The target is a family IIB HAD hydrolase from Selenomonadaceae, possibly a single domain of it.

Target sequence: MKLAATDFDGTFAPHRQPVPASNIEAVAKWQAAGHKFGICTGRGLSLIEFELKKYPALHPDYLVCNNGAVVVNNKREFLASLCLPQETVKGLLRMSLVRQTKNPMRLLTETDMYLLDTGSTIEFGLVIPMETLSFAEAEAMEKVVQISMRCESVEEAEAVTAEVTKTYPDLIGNINRNYIDFNLKEANKRDGLRRLLKVTGWQPEETLFIGDDQNDLPAVKYFHGYTVETAEPFMKEAATKVYPSVGAMLLAHL

Starting minibinder sequence: SILDYYTEEELATAMRNLAIIWMRRAGLSTDGPDERLEEIMQSDEKPDFIEELEEILEEEYNFVRR

Here is the predicted structure of the unmutated complex.
Amino acid sequence: MKLAATDFDGTFAPHRQPVPASNIEAVAKWQAAGHKFGICTGRGLSLIEFELKKYPALHPDYLVCNNGAVVVNNKREFLASLCLPQETVKGLLRMSLVRQTKNPMRLLTETDMYLLDTGSTIEFGLVIPMETLSFAEAEAMEKVVQISMRCESVEEAEAVTAEVTKTYPDLIGNINRNYIDFNLKEANKRDGLRRLLKVTGWQPEETLFIGDDQNDLPAVKYFHGYTVETAEPFMKEAATKVYPSVGAMLLAHL
Amino acid sequence: SILDYYTEEELATAMRNLAIIWMRRAGLSTDGPDERLEEIMQSDEKPDFIEELEEILEEEYNFVRR
């Protein structure tokens, strides 16, 4: 059997567009051939599930969430979870740069996402319900896997990441444009898939990874993986092959 | 456009919620948001309302859908 892994935003679902029906049809053919399919995403479990509700014909065999920090099977049983130590969560939330920022911040548990009340004026929650936590509530939260910040620029994101990871060297800051996701440093899509294979005992003849952005690059390199035509040039240069869609890749490898 | 990403149901929900925000900013009761939304959409306020809707949905998309 073969295992396929796709990034979601920008890859399985083109940017600013719904998932193409042909991608979903290709997944069904892939699975009918006895192969495994799943999503590797920066999104938390609740956020990817919110999106998957729109596609009742799509049934991933696994999900790798939070940049590899959370791995679940098709029954949504946890196969792996890289929770931040509670003292690290408290310490990060007490850093002066965090206490003084008005940048929007999120706190993600194994299952759910929360906004942190930083005093930001940016509105959220018009479509997705978003509960807001005080700093005190956030410091008491258990099973935190990810803390995120929307910076005003990529330069700010880099500076904030450098300061946080200097203080907490067990953390990684995954930067996407002006957004940072802080996870345990073992959280990345490559290692999330490796943990999936170790825990399940699955021994695929081939592992096919497809992604479109910087946080996919380690997995694309490691698995000799693929990208889509809409990806940035550096991804196309690193990829073994460029496909017009995830569905096209799946059909080519049946 | 960011609006092409969302379903009709999601857009209807977002527009109703933004109308509630506008009612609060104006110091109005938040009772009857559907009626207020219809009023906005038939007025000179419509362009500003749609612009703000798109801006907020852009931020929500970028923060949660990466």

Every structure and binding outcome here comes from computation, not experiment.

Step 1 makes the binder replacements I21H and R65K. I21 rests against target E123, while R65 pairs with target E51, touches I128 and sits near the like charges of R43 and K54. If both were made, binding would probably be about unchanged. H21 still meets target E123, K65 moves to target D9 and R177, and binder N62 loses its hydrogen bond to R177. Lysine may simply trade one repulsion for another. The starting design remains the incumbent.

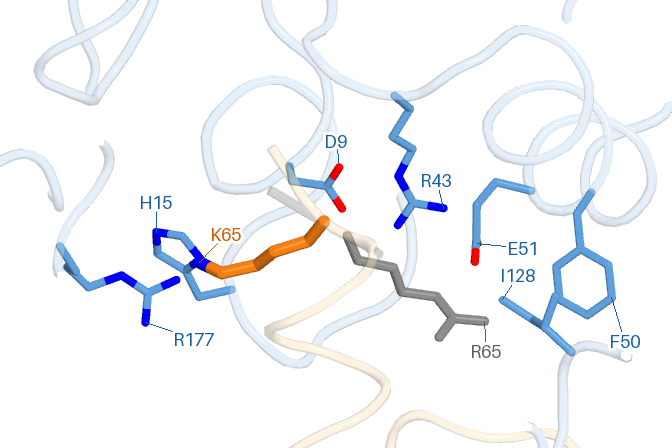
R65K is shown near target D9, E51 and R177, with the old side chain gray, the new one orange and target residues blue. In every panel, a dashed line is a polar contact in that particular model; only those that persist from model to model count as bonds in the text.

Step 2 tries I56T and R66S. I56 touches target E123 and L126; R66 forms a salt bridge with target D181 but lies near R106. The resulting design is a tighter predicted binder and becomes the incumbent. T56 keeps the same partners, while S66 hydrogen-bonds to target R106 and touches Y179. Turning a repulsion into a hydrogen bond plausibly helps, though neither replacement is tested alone.

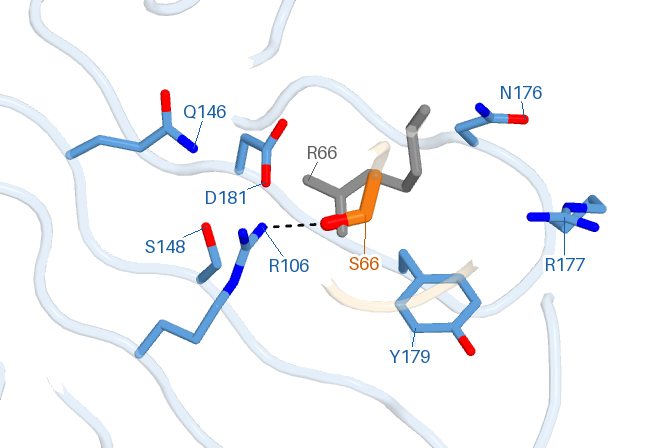
R66S is shown with target R106, Y179 and D181.

Step 3 introduces V64N and R65H. In the incumbent, V64 touches target L47 and I128, and R65 lies against target D9, near positive R177. Predicted affinity goes up, and both replacements carry forward. N64 keeps target L47 and hydrogen-bonds to R106; H65 keeps target D9 and hydrogen-bonds to R43. Neutral polar side chains seem to suit this arginine-rich patch.

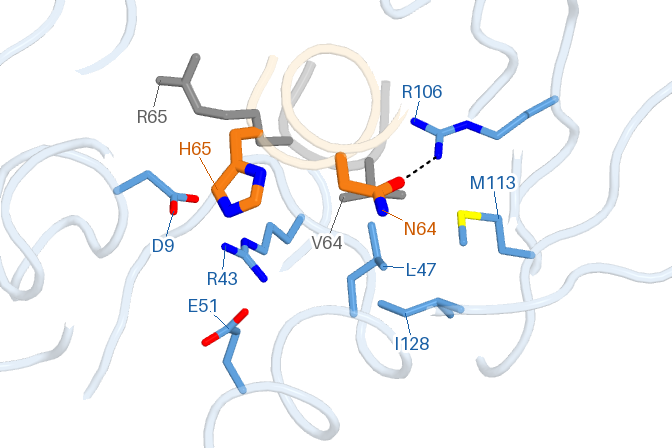
V64N and R65H are shown with target D9, R43, L47 and R106.

Step 4 pairs Y5R with E60M. Y5 touches target R16 and Q17 and hydrogen-bonds to E51, while E60 hydrogen-bonds to the target backbone from G125 through I128. With these introduced, modelled affinity falls far below the incumbent's. R5 gains salt bridges to target D9 and E51 but approaches positive R43. M60 only touches target F124 and V127. Methionine cannot replace a carboxylate as a partner for several backbone groups, which probably contributes to the loss.

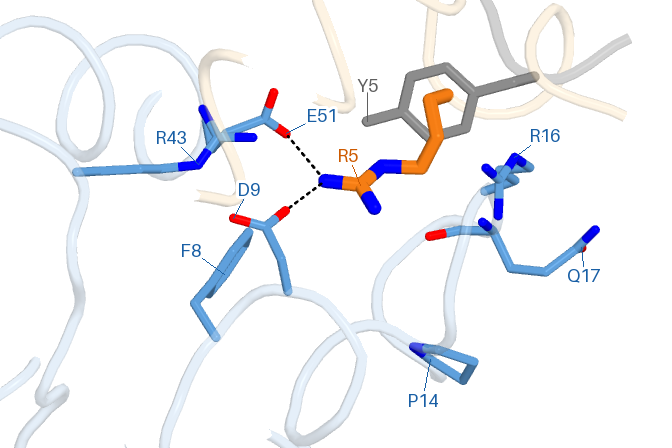
Y5R is shown with target D9, R16, Q17, R43 and E51.

Step 5 tests Y6F and E59F. Y6 leans on target V127; E59 touches target I122 and F124 and forms a salt bridge with R150. If these were made, binding would probably stay much the same, so the incumbent stands. F6 retains target V127, and F59 lies against target I122 and R150. The tyrosine hydroxyl looks dispensable, and ring packing may offset the lost salt bridge.

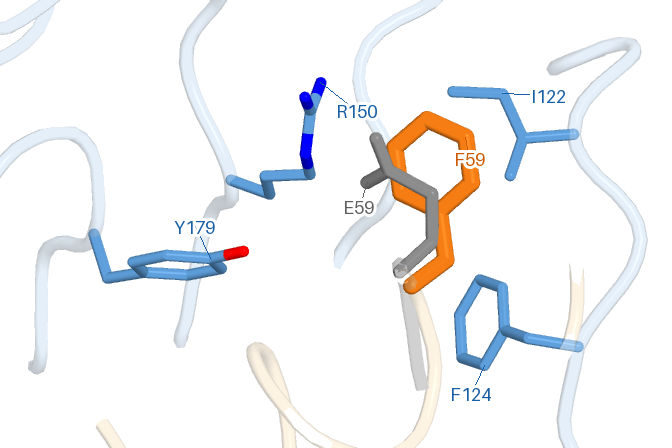
E59F is shown with target I122, F124 and R150.

Step 6 combines E59Q and N64F. E59 pairs with target R150, and N64 touches target L47 and hydrogen-bonds to R106. This design is a looser predicted binder than the incumbent. Q59 only grazes the target, while F64 spreads across target L47, R106, M113, I128 and M130. The added packing apparently fails to repay the lost polar interactions.

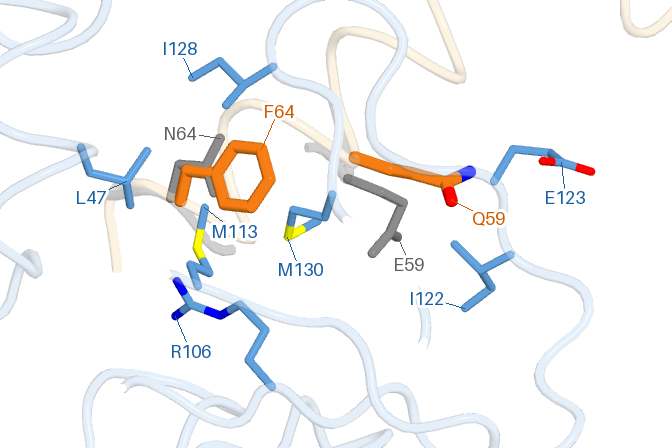
N64F and E59Q are shown with target L47, R106, M113 and I122.

Step 7 makes E58Y and Y61L. Both old residues hold target R16, E58 through a salt bridge and Y61 through packing and a hydrogen bond to its backbone. Predicted affinity goes down relative to the incumbent. Y58 finds no stable partner, and L61 just brushes target R16. Releasing that arginine is the likely cost.

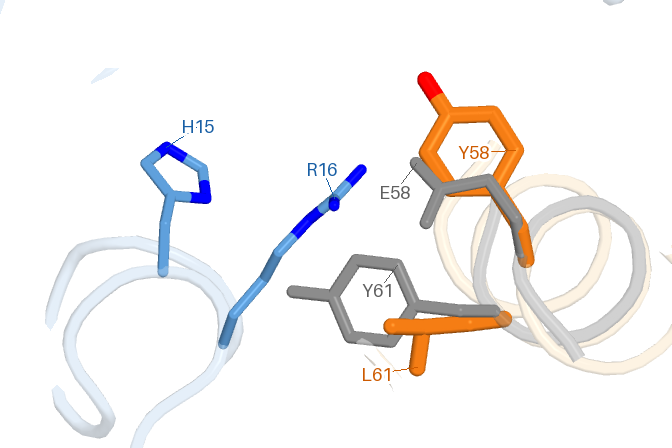
Y61L and E58Y are shown beside target H15 and R16.

Step 8 tries E10Q with E60M. E10 pairs with target K54 and touches V127; E60 grips the backbone of the target's G125–I128 loop. With both introduced, computed affinity drops sharply. Q10 touches target F50 and V127 without the salt bridge, and M60 again makes no backbone hydrogen bonds. Two large losses sharing E60M implicate that replacement, although neither isolates it.

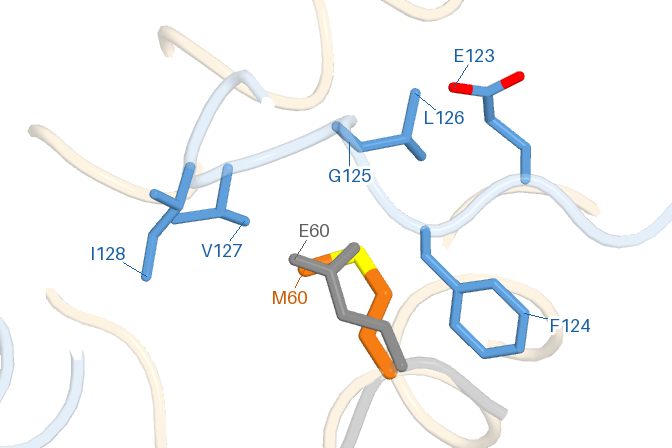
E60M is shown against the target loop from E123 to I128.

Step 9 introduces F63Y and N64M. F63 sits among target P104, R106, F124, R150 and Y179, and N64 hydrogen-bonds to target R106. If these were made, binding would probably be severely compromised. Y63 loses target P104, R106 and R150 and bonds instead to N176 and D181, while M64 makes only glancing contact. The hydroxyl may draw the ring out of its pocket, with the lost asparagine bond adding to the cost.

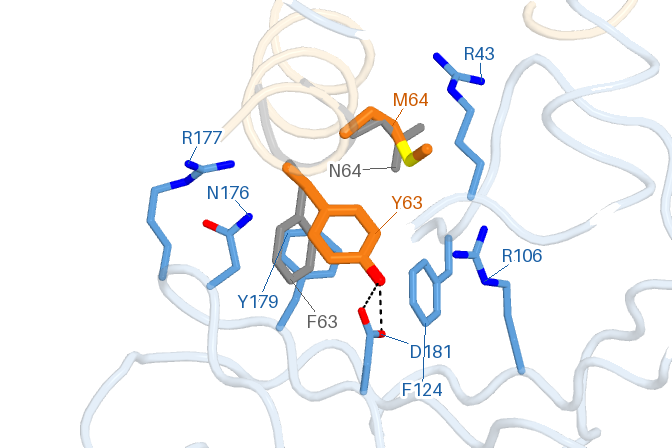
F63Y and N64M are shown near target R106, N176 and D181, with the old binder laid onto the new pose.

Step 10 tests E10L and I21D. E10 pairs with target K54, and I21 rests on target E123. The result is a far looser predicted binder than the incumbent. L10 touches target F50 and V127 but cannot form a salt bridge, and D21 puts a negative charge beside target E123. Both electrostatic changes could hurt.

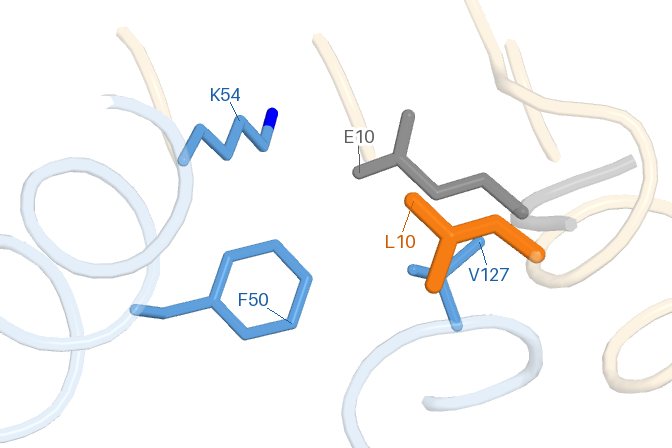
E10L is shown with target F50, K54 and V127.

Step 11 combines E59K and S66L. E59 contacts target I122, F124 and R150, while S66 touches target Y179. Predicted affinity goes down steeply. K59 has no lasting contact, and L66 bonds to target R106 through its backbone. The pose shifts, separating binder Y5 and E58 from target R16. Repulsion between the new lysine and target R150 may contribute, as may leucine's bulk.

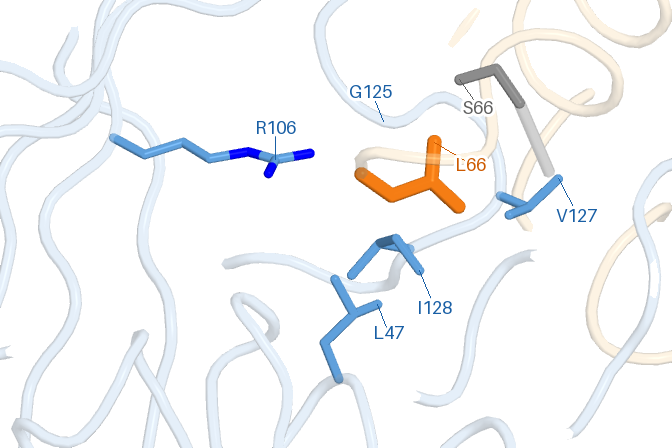
S66L is shown near target L47, R106 and I128, with the old binder overlaid on the new pose.

Step 12 makes E58Q and Y61K, replacing the glutamate that pairs with target R16 and the ring that lies against it. With these introduced, modelled affinity falls. Q58 scarcely reaches target R16, K61 has no steady partner, and binder Y5 and N62 also lose R16. Removing an acid and adding a base probably suits this arginine poorly.

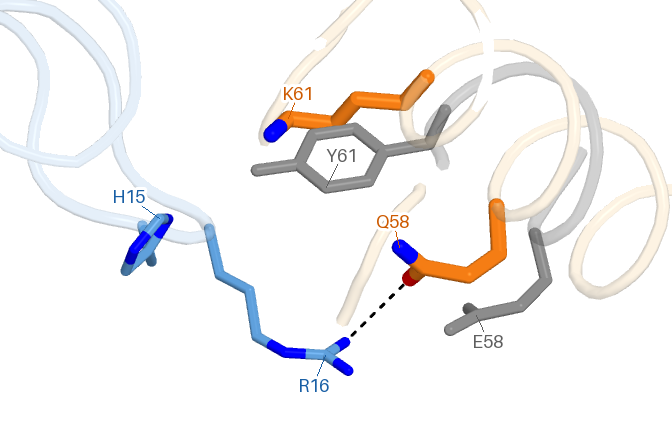
Y61K and E58Q are shown beside target H15 and R16.

Step 13 pairs Y6A with Y61H. Y6 touches target V127, and Y61 holds target R16. If both were made, binding would probably weaken. A6 loses contact, and H61 only skims target R16, without the backbone hydrogen bond. Both side chains may be too short for their former partners.

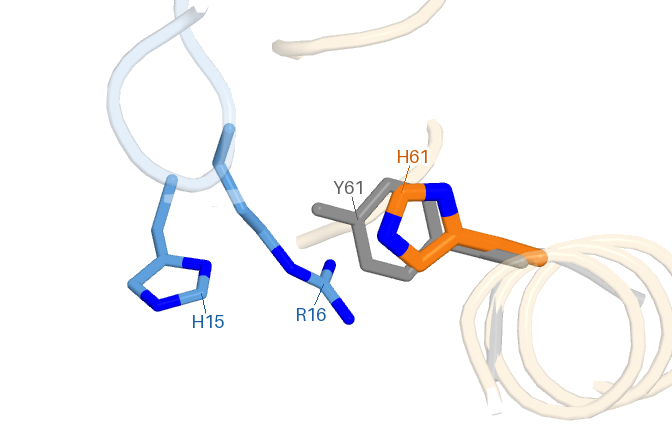
Y61H is shown beside target H15 and R16.

Step 14 tries E39A and F63W. E39, on the binder's second helix, has no stable target contact; F63 occupies the pocket around target P104, F124 and Y179. This design is a tighter predicted binder and becomes the incumbent. A39 also makes no steady contact. W63 keeps the old ring's packing partners and adds target M105, S148 and M149, though the backbone hydrogen bond to R106 goes. Binder R25 gains a salt bridge to target E123. Fuller pocket packing is the likeliest explanation, but a contribution from E39A cannot be excluded.

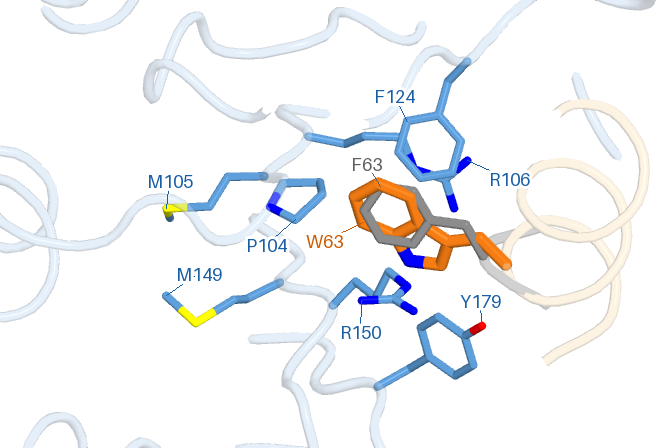
F63W is shown among target P104, M105, F124, M149, R150 and Y179.

Step 15 introduces E10M and N17Q. E10 touches target F50 and V127 and pairs with K54; N17 hydrogen-bonds to the backbone of target L126. With both in place, predicted affinity falls below the incumbent's. M10 and Q17 keep those neighbours but lose the salt bridge and hydrogen bond, suggesting that packing alone is insufficient here.

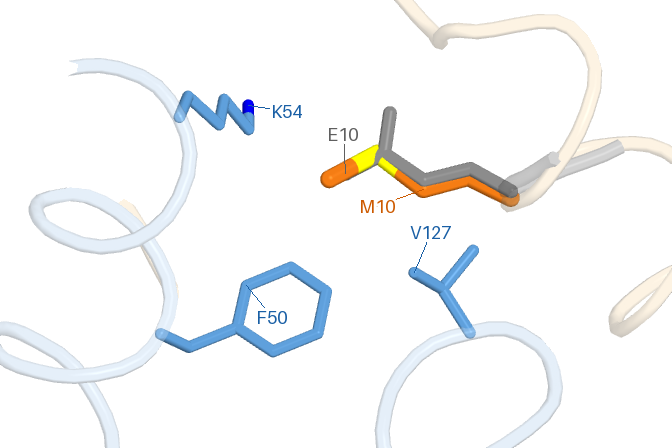
E10M is shown with target F50, K54 and V127.

Step 16 tests A14M and W63D. A14 sits against target L126, and W63 fills the pocket around target F124. If these were made, binding would probably be greatly weakened. No reliable arrangement of the complex emerges, so contacts cannot explain the result. Emptying the pocket and crowding target L126 are both possible causes.

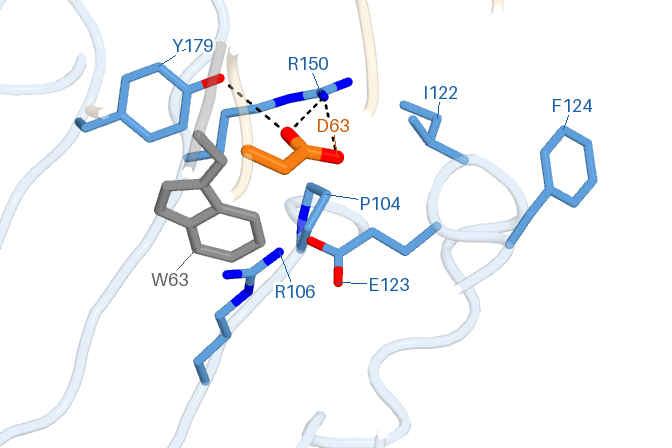
W63D is shown with target P104, R106, F124, R150 and Y179.

The best design overall is the incumbent from step 14. It carries E39A, I56T, F63W, V64N, R65H and R66S, has a confidently modelled interface, and is predicted to bind far better than the start.

Final sequence: SILDYYTEEELATAMRNLAIIWMRRAGLSTDGPDERLEAIMQSDEKPDFIEELEETLEEEYNWNHS

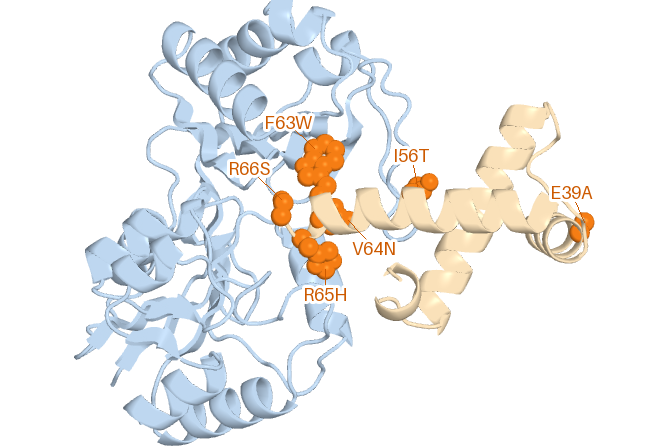
The whole final complex shows the target in pale blue and the binder in pale orange, with side chains that differ from the start as orange spheres.

The predictions favor an interface carried mainly by the binder's third helix, though paired replacements leave individual contributions uncertain. They favor tryptophan at 63 to fill the pocket, glutamate at 60 to bond to the target's G125–I128 backbone, and E58 with Y61 to hold target R16. At binder positions 64 to 66, neutral polar asparagine, histidine and serine suit the target's nearby arginines. Position 59 accepts glutamate or phenylalanine, both of which engage target I122 and R150.

Elsewhere on the binder, the predictions favor E10 opposite target K54, N17 at the backbone of target L126, an aromatic ring at 6 and an uncharged residue at 21. They disfavor designs with an acid at 21, lysine at 59 or 61, methionine at 60, tyrosine or aspartate at 63, or a bulky hydrophobic side chain at 64.